# Fitting a nanobody to a WbuC cupin

How can a binder grip a surface that mixes hydrophobic side chains, exposed backbone and charges of both signs? That is the problem posed by this site on a WbuC-family cupin fold metalloprotein from the Parcubacteria group, where a helix, a strand and nearby loops meet.

Target: MPFTVIDDKLMNDVTAAAQNSSRRRSLYNFHTGNEDKVHRMLNVIEPDSYIQPHKHEDPDKVEVFIPLRGKLLMVIFADDGRIAEHIVIKAGETSPWGVEVPPKTWHMTLALEPDTAVYEVVEGPWDPTTHKKYPTWAPPEDDKEAAKAFIAKIRQELMLY

Starting nanobody: QVQLVETGGGLVQAGGSLRLSCAASGSIFRRLSMGWFRQAPGKEREFVATISKDGKNTYYADSVKGRFTISRDNGKNMVYLQMHSLKPEDTAIYYCAANFQLLATRPLDYEYWGQGTQVTVSS

Predicted starting complex, target first:
């Protein structure tokens, strides 16, 4: 079959992995090498999953987020950690349908419904030492208590449950 | 989902060789990237090697590069870690792990874990 199909089986397999994951998400890569020029991913995210705020700078990368299921919050932060912009995207309803995040932009992705599934595209190549830059005003992923508090703060500031 | 069982650990003298095997049960093996991690007593679990789902891309920790080879046999649902030129500092429990993410190196990127197999390298 010449197509790689995003079907129910793939969606269900990645969803089960996300539900069982310690970080409460699972990211399926369609590409097979970090050197690939275009990275395409299916990311299934639970509402308690903390994806640390970050930006793509040096190298600069554009990133695309298209929800396929559930409800996605995208947040853009100012350099000091103040929320500058946000958008909520409910998959399969009406506009808006997705977003593109330009390089050098502090952003955060948060699921607002269980089993939220997002089709993501980002420029390659991927290098773990340069791919993401992290701010000082957001906790690291491995600080579970601070991460929960940060998510709660964002939800409260934006009046989202 | 998938269960992972490691075998092939044991006692080996420094300079020796050992091959670890990881048997995967479950229908999703061909969708998974696989990895090997290790944990010495009192230390954090550290990355050793990873291999993409199609077997064509691999990545190794600097400390094992050139000495260890990860491979997979998708027909048999098996992953292997061939270890050569073993050193006392390679002594650890070795874990097979799996995720959908390509070539991930952090333990928290991995959703499925085996129970581990002990490798002891004597001087």
């Amino acid at each position: 079959m010449p197509f790689t199909v995003i079907d129910d089986k793939l969606m269900n397999d990645v969803t089960a992995a996300a539900q069982n994951s310690s970080r409460r998400r699972s990211l399926y890569n369609f590409h097979t090498g970090n050197e690939d020029k275009v990275h395409r991913m299916l990311n299934v995210i639970e509402p308690d999953s903390y994806i640390q705020p970050h930006k793509h700078e040096d190298p600069d990368k554009v990133e695309v987020f298209i929800p396929l299921r559930g409800k996605l919050l995208m947040v853009i932060f100012a350099d000091d950690g103040r929320i500058a912009e946000h958008i909520v995207i409910k998959a399969g309803e009406t506009s808006p349908w997705g977003v593109e995040v330009p390089p050098k932009t502090w952003h955060m992705t948060l699921a607002l419904e269980p089993d939220t599934a997002v089709y993501e595209v980002v420029e390659g190549p991927w290098d773990p030492t340069t791919h993401k830059k992290y701010p000082t005003w957001a906790p690291p992923e491995d600080d579970k208590e601070a991460a929960k508090a940060f998510i709660a703060k964002i939800r409260q500031e934006l009046m989202l449950y | 989902q998938v269960q992972l069982v490691e075998t092939g650990g044991g006692l080996v003298q420094a300079g020796g060789s050992l091959r670890l095997s990881c048997a995967a049960s479950g229908s999703i093996f061909r969708r998974l990237s696989m990895g090997w991690f290790r944990q010495a007593p009192g230390k954090e679990r550290e990355f050793v090697a990873t291999i993409s789902k199609d077997g064509k891309n691999t990545y190794y920790a600097d400390s094992v590069k050139g000495r260890f080879t990860i491979s997979r046999d998708n027909g048999k649902n098996m992953v292997y870690l061939q270890m050569h030129s073993l050193k006392p500092e390679d002594t650890a429990i070795y874990y097979c792990a799996a995720n959908f993410q390509l070539l991930a190196t952090r333990p928290l990127d991995y959703e499925y874990w085996g129970q581990g197999t002990q490798v002891t390298v004597s001087s």

Residues are numbered sequentially along each chain, without an antibody numbering scheme. Every edit falls in the nanobody's binding loops, CDR1 to CDR3, and each step modifies the running best, initially the starting design. All structures and outcomes come from computer prediction, not from experiment.

## Step 1: Positions 52 and 106

Problem: What happens on changing serine 52 to glutamate and arginine 106 to leucine?

Solution: The design ranks lower and has no reliable binding pose. Ser52 only grazed target Thr32. Arg106 sat near the target's positive Arg23 and Arg25, but also formed a salt bridge with its Glu141. Leucine would remove attraction along with repulsion, while glutamate may crowd the target loop.

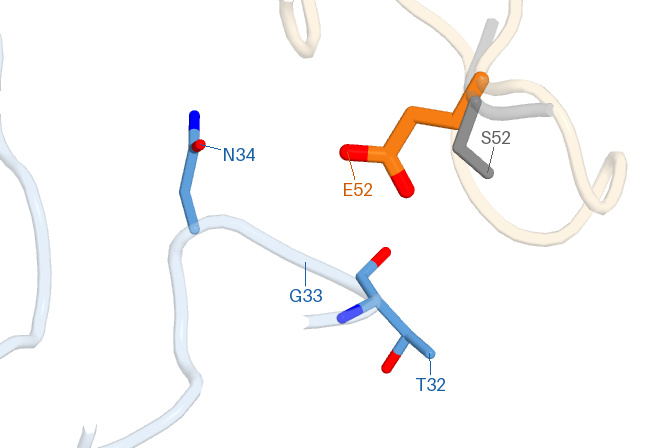
Serine 52 to glutamate near target Thr32, Gly33 and Asn34, with the old side chain gray, the new one orange and target residues blue. Here and below, any dashes link polar atoms that lie close in one sampled model; the text follows the consensus of the predictions, so the two can differ.

## Step 2: Positions 54 and 100

Problem: How does the design fare with aspartate 54 to glutamate and phenylalanine 100 to glutamate?

Solution: These edits are expected to hurt, and the complex becomes uncertain. Asp54 rested on target Thr32, while Phe100 covered target Asp13, Val14, Ala17 and Tyr28. A carboxylate probably suits that largely hydrophobic patch poorly, especially beside an aspartate.

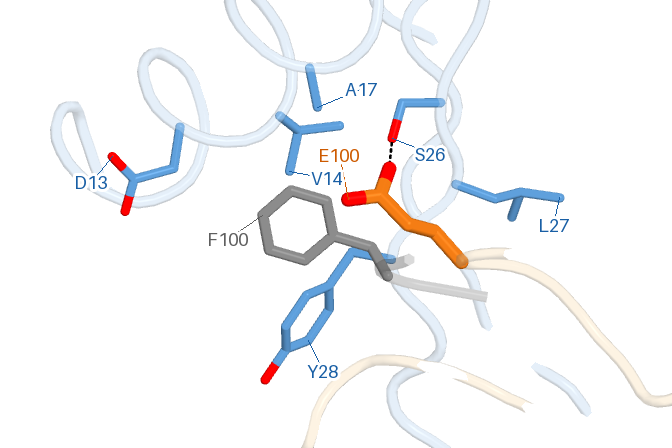
Phenylalanine 100 to glutamate beside target Asp13, Val14, Ala17 and Tyr28.

## Step 3: Positions 31, 53, 106 and 108

Problem: What follows from arginine 31 to leucine, lysine 53 to arginine, arginine 106 to glycine and leucine 108 to glutamate?

Solution: The combination ranks lower, with no dependable pose. Arg31 lay against target Leu10 and Tyr28, Lys53 hydrogen-bonded to the target's Asn29 backbone, and Arg106 and Leu108 both touched target Glu141. Replacing that last pair removes a salt bridge and may bring two negative charges together.

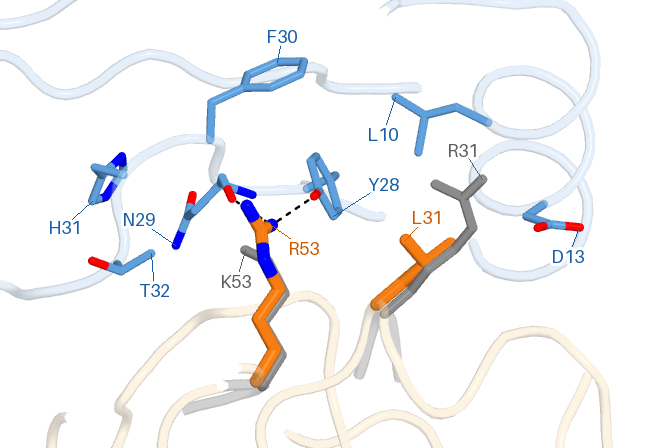
Lysine 53 to arginine and arginine 31 to leucine near target Leu10, Tyr28 and Asn29.

## Step 4: Positions 31 and 108

Problem: What is the effect of arginine 31 to asparagine with leucine 108 to phenylalanine?

Solution: Binding is predicted to weaken, and the nanobody's placement is unclear. Asparagine may be too short to reach target Leu10 and Tyr28, and a rigid ring may not fit where Leu108 met target Arg23 and Glu141.

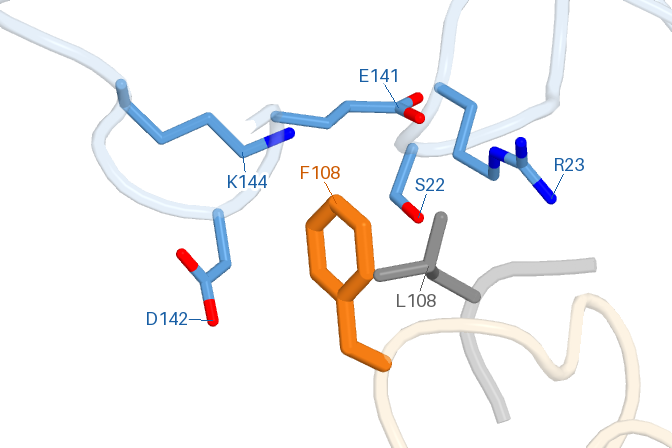
Leucine 108 to phenylalanine near target Arg23 and Glu141.

## Step 5: Positions 54, 102, 111 and 112

Problem: What comes of aspartate 54 to glutamate, leucine 102 to phenylalanine, glutamate 111 to methionine and tyrosine 112 to tryptophan?

Solution: The set is predicted to be damaging, and no convincing complex emerges. Leu102 nestled against the target's Asn29 and His31 to Gly33, where a ring may be too bulky. Glu111 and Tyr112 touched target Ala17, and methionine cannot reproduce Glu111's hydrogen bond to target Ser26.

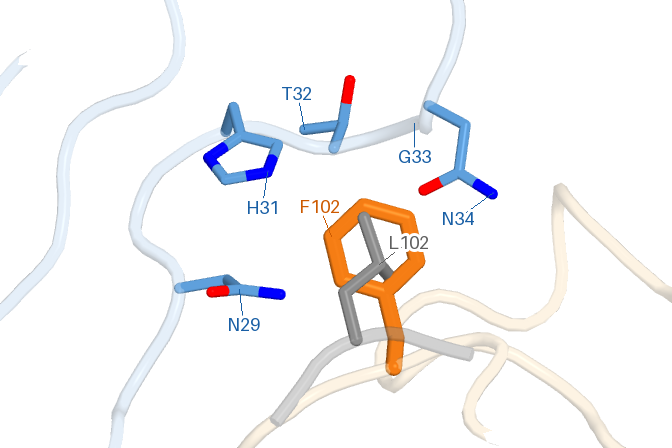
Leucine 102 to phenylalanine beside target Asn29, His31, Thr32 and Gly33.

## Step 6: Positions 102 and 111

Problem: What do leucine 102 to valine and glutamate 111 to histidine do together?

Solution: The design ranks far higher and becomes the running best. Val102 keeps leucine's contacts and adds a backbone hydrogen bond to target Asn29, perhaps because a shorter side chain lets the main chain approach. His111 keeps the bond to target Ser26 and packs against both it and Ala17.

Elsewhere, binder Arg31 gains a salt bridge with target Asp7, although Ile28 loosens from target Asp13 and Gln101 loses its hydrogen bonds to target Arg23 and Leu27. Neither edit can claim the gain alone.

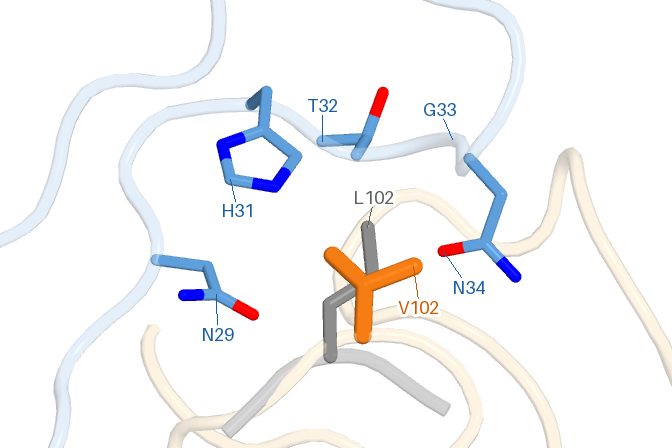
Leucine 102 to valine beside target Asn29, His31, Thr32 and Gly33.

## Step 7: Positions 57 and 100

Problem: How do asparagine 57 to lysine and phenylalanine 100 to valine affect the design?

Solution: It ranks far lower, without a trustworthy pose. Asn57 hydrogen-bonded to the target's Thr32 backbone, which a longer lysine may overshoot. Valine probably cannot span the patch from target Val14 to Tyr28 as the ring did.

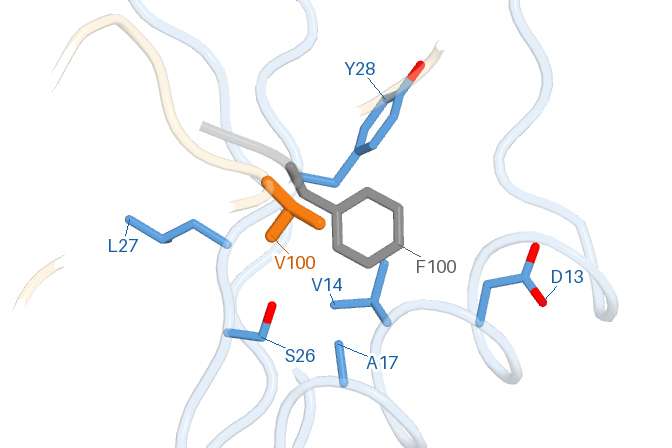
Phenylalanine 100 to valine near target Val14, Ala17 and Tyr28.

## Step 8: Positions 28, 54 and 100

Problem: What results from isoleucine 28 to phenylalanine, aspartate 54 to asparagine and phenylalanine 100 to methionine?

Solution: The edits are expected to hurt badly, leaving the binding mode unresolved. Ile28 only brushed target Lys9 and Asp13, and asparagine could plausibly keep Asp54's hydrogen bond to target Thr32. Methionine is hydrophobic but lacks Phe100's flat, rigid face, which may matter against the target helix.

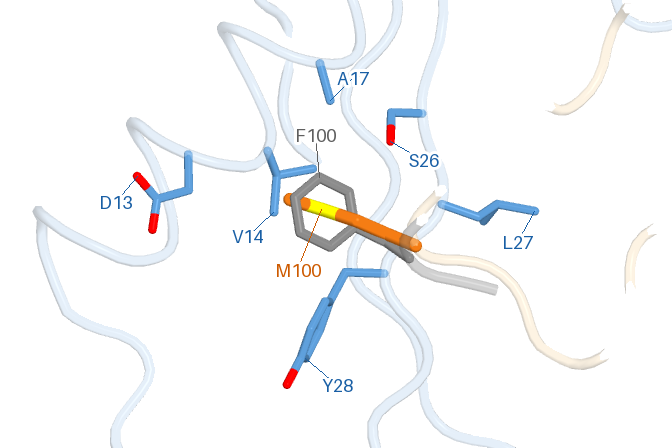
Phenylalanine 100 to methionine near target Val14, Ala17 and Tyr28.

## Step 9: Positions 102 and 111

Problem: Where do valine 102 to leucine and histidine 111 to tyrosine leave the design?

Solution: It ranks far lower, and no credible pose remains. Restoring leucine may undo valine's close approach to target Asn29, while tyrosine puts a larger ring where His111 bonded to target Ser26.

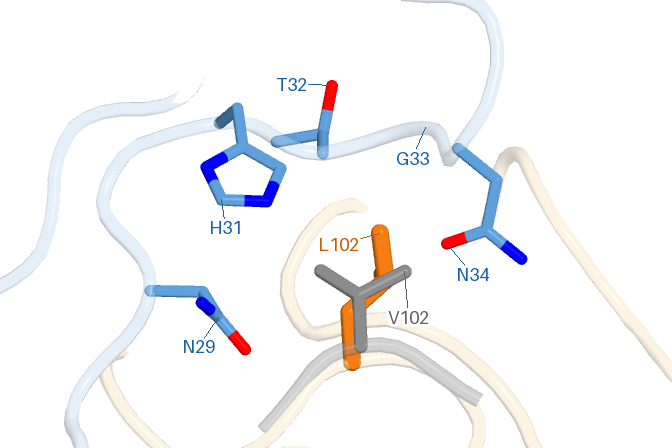
Valine 102 to leucine beside target Asn29, His31, Thr32 and Gly33.

## Step 10: Positions 53 and 100

Problem: What happens with lysine 53 to leucine and phenylalanine 100 to isoleucine?

Solution: Predicted binding weakens sharply, and the pose is indeterminate. Leucine's side chain cannot donate Lys53's hydrogen bond to the target's Asn29 backbone. Isoleucine, branched close to the main chain, probably covers target Val14, Ala17 and Tyr28 less well than a ring.

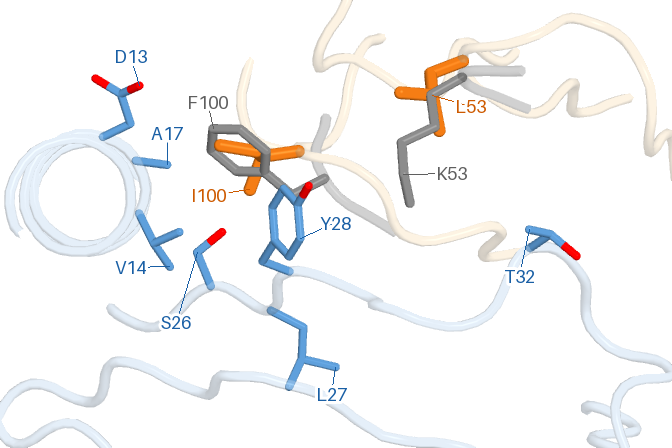
Phenylalanine 100 to isoleucine and lysine 53 to leucine near target Val14, Tyr28 and Thr32.

## Step 11: Positions 27, 28, 57 and 102

Problem: What follows from serine 27 to tyrosine, isoleucine 28 to leucine, asparagine 57 to serine and valine 102 to lysine?

Solution: The set is predicted to be very damaging, with no reliable complex. It puts at risk the hydrogen bonds from Ser27 to target Lys9 and from Asn57 to target Thr32. A long, charged lysine also seems ill suited to Val102's snug place against the target loop.

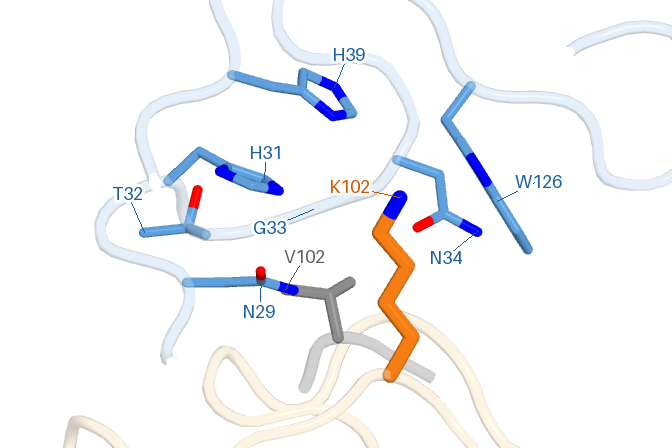
Valine 102 to lysine near target Asn29, His31, Thr32 and Gly33.

## Step 12: Positions 28, 100 and 109

Problem: How does the design fare with isoleucine 28 to serine, phenylalanine 100 to tyrosine and aspartate 109 to threonine?

Solution: It ranks higher and becomes the running best. Ser28 turns a glancing contact into hydrogen bonds with target Lys9 and Asp13, charged partners that suit a hydroxyl. Tyr100 no longer packs against target Asp13 but keeps its hold on Val14, Ala17 and Tyr28, and its backbone bond to Asn29. Thr109 gives up the salt bridge with target Arg23, so that pairing appears dispensable here.

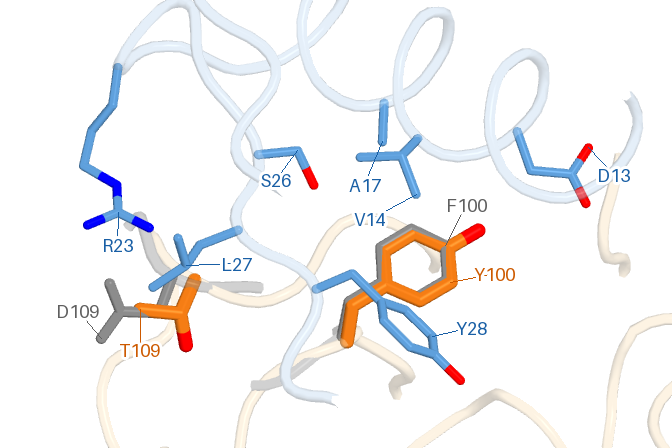
Phenylalanine 100 to tyrosine and aspartate 109 to threonine near target Val14, Ala17, Arg23 and Tyr28.

## Step 13: Positions 28, 53, 100 and 111

Problem: What comes of serine 28 to isoleucine, lysine 53 to arginine, tyrosine 100 to phenylalanine and histidine 111 to tyrosine?

Solution: The result ranks lower. Ile28 and Phe100 both pack against target Asp13, but serine's hydrogen bonds vanish. Arg53 keeps lysine's bonds to the target's Asn29 and Phe30 backbone and adds contact with Tyr28. Tyr111 bonds to target Leu27 instead of Ser26, and binder Arg31 switches from target Asp7 to Asp13. The added packing apparently does not repay the lost or rearranged polar contacts.

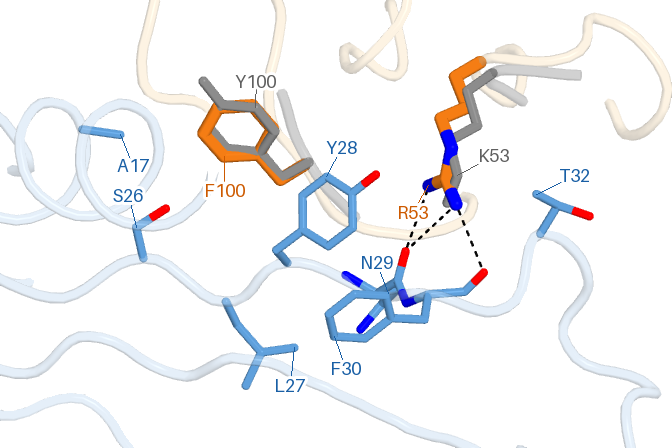
Tyrosine 100 to phenylalanine and lysine 53 to arginine near target Ala17, Tyr28, Asn29 and Phe30.

## Step 14: Positions 27, 31, 100 and 103

Problem: What is the effect of serine 27 to aspartate, arginine 31 to glutamate, tyrosine 100 to lysine and leucine 103 to alanine?

Solution: The design ranks far lower and cannot be placed with confidence. Ser27 and Leu103 made only marginal contacts, so suspicion falls on the other edits. Glu31 would repel target Asp7, and Lys100 would bring charge onto the hydrophobic patch.

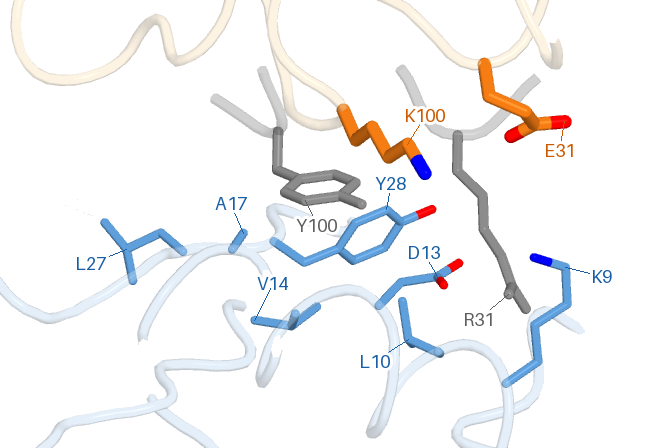
Tyrosine 100 to lysine and arginine 31 to glutamate near target Leu10, Val14 and Tyr28.

## Step 15: Positions 31 and 53

Problem: What do arginine 31 to serine and lysine 53 to asparagine do together?

Solution: They are expected to hurt greatly, and the pose becomes uncertain. Both replace long, positive side chains with short, neutral ones. Serine cannot form the salt bridge with target Asp7, and asparagine may fall short of the target's Asn29 and Phe30 backbone.

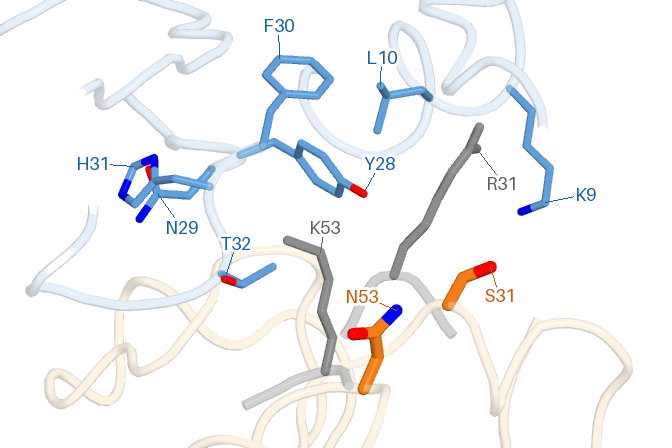
Arginine 31 to serine and lysine 53 to asparagine near target Leu10, Tyr28, Asn29 and Phe30.

## Step 16: Positions 31, 103 and 109

Problem: What results from arginine 31 to phenylalanine, leucine 103 to asparagine and threonine 109 to serine?

Solution: The design ranks far lower. Phe31 still packs against target Leu10 and Tyr28 but loses the salt bridge with Asp7. Asn103 skims target Asn34 as leucine did, Ser109 loses a faint contact with target Arg23, and binder Lys53 gains one with target Tyr28. The missing salt bridge is the likeliest cause, though no variant isolates it.

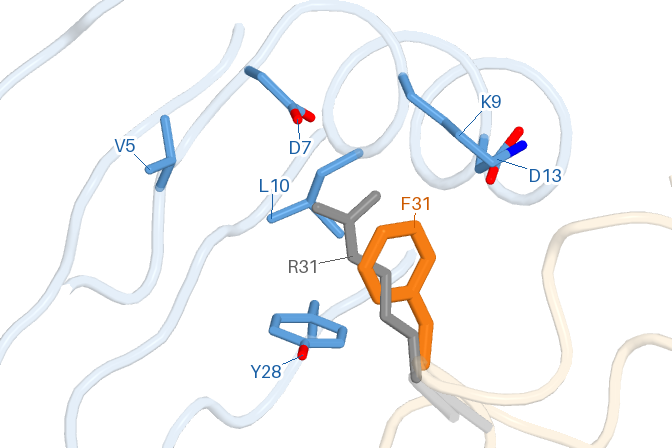
Arginine 31 to phenylalanine near target Asp7, Leu10 and Tyr28.

## Step 17: Positions 33, 54, 99 and 101

Problem: What happens with serine 33 to asparagine, aspartate 54 to asparagine, asparagine 99 to threonine and glutamine 101 to glutamate?

Solution: The combination is predicted to strengthen binding and becomes the running best. Glu101 keeps glutamine's packing against target Leu27 and adds a salt bridge with Arg23, a plausible source of the gain. Asn54 preserves the hydrogen bond to target Thr32, against which binder Ser52 now packs too. Binder positions 33 and 99 make no lasting target contact before or after, so contacts cannot reveal their role.

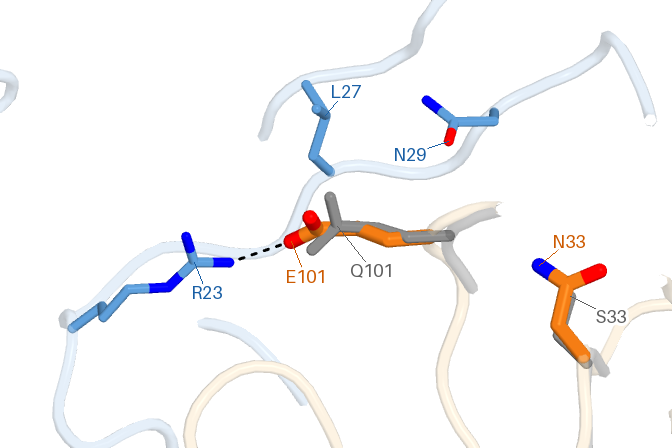
Glutamine 101 to glutamate and serine 33 to asparagine near target Arg23, Leu27 and Asn29.

## What the target wants

The overall best design carries the edits of steps 6, 12 and 17. It ranks far higher than the start and has a confidently predicted interface.

Final nanobody: QVQLVETGGGLVQAGGSLRLSCAASGSSFRRLNMGWFRQAPGKEREFVATISKNGKNTYYADSVKGRFTISRDNGKNMVYLQMHSLKPEDTAIYYCAATYEVLATRPLTYHYWGQGTQVTVSS

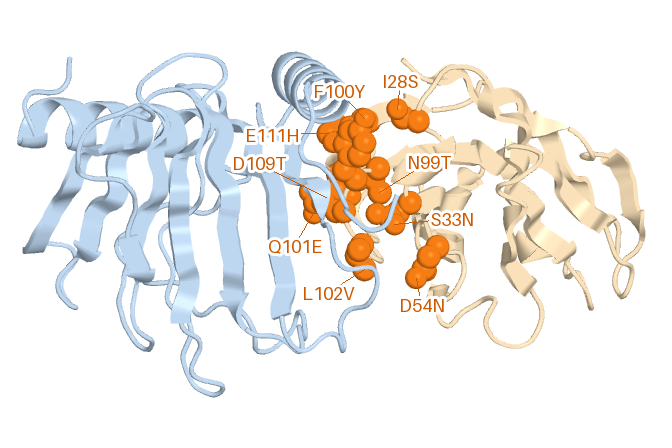
The final complex, with the target pale blue, the binder pale orange and side chains that differ from the start as orange spheres.

Because edits always came in groups, preferences at single positions remain inferences. In CDR3, the predictions favor an aromatic ring at 100 over target Val14, Ala17 and Tyr28, and a compact valine at 102, with both backbones bonded to target Asn29. They also favor glutamate at 101 facing target Arg23 and histidine at 111 beside target Ser26.

In CDR1, they favor small hydroxyl side chains at 27 and 28 for target Lys9 and Asp13, and arginine at 31, which both packs and pairs with target Asp7. In CDR2, they favor lysine at 53 and asparagines at 54 and 57, hydrogen-bonding along the target's Asn29 to Thr32 stretch.

The predictions argue against non-aromatic residues at 100, bulk or charge at 102, and replacing Arg31 or shortening Lys53.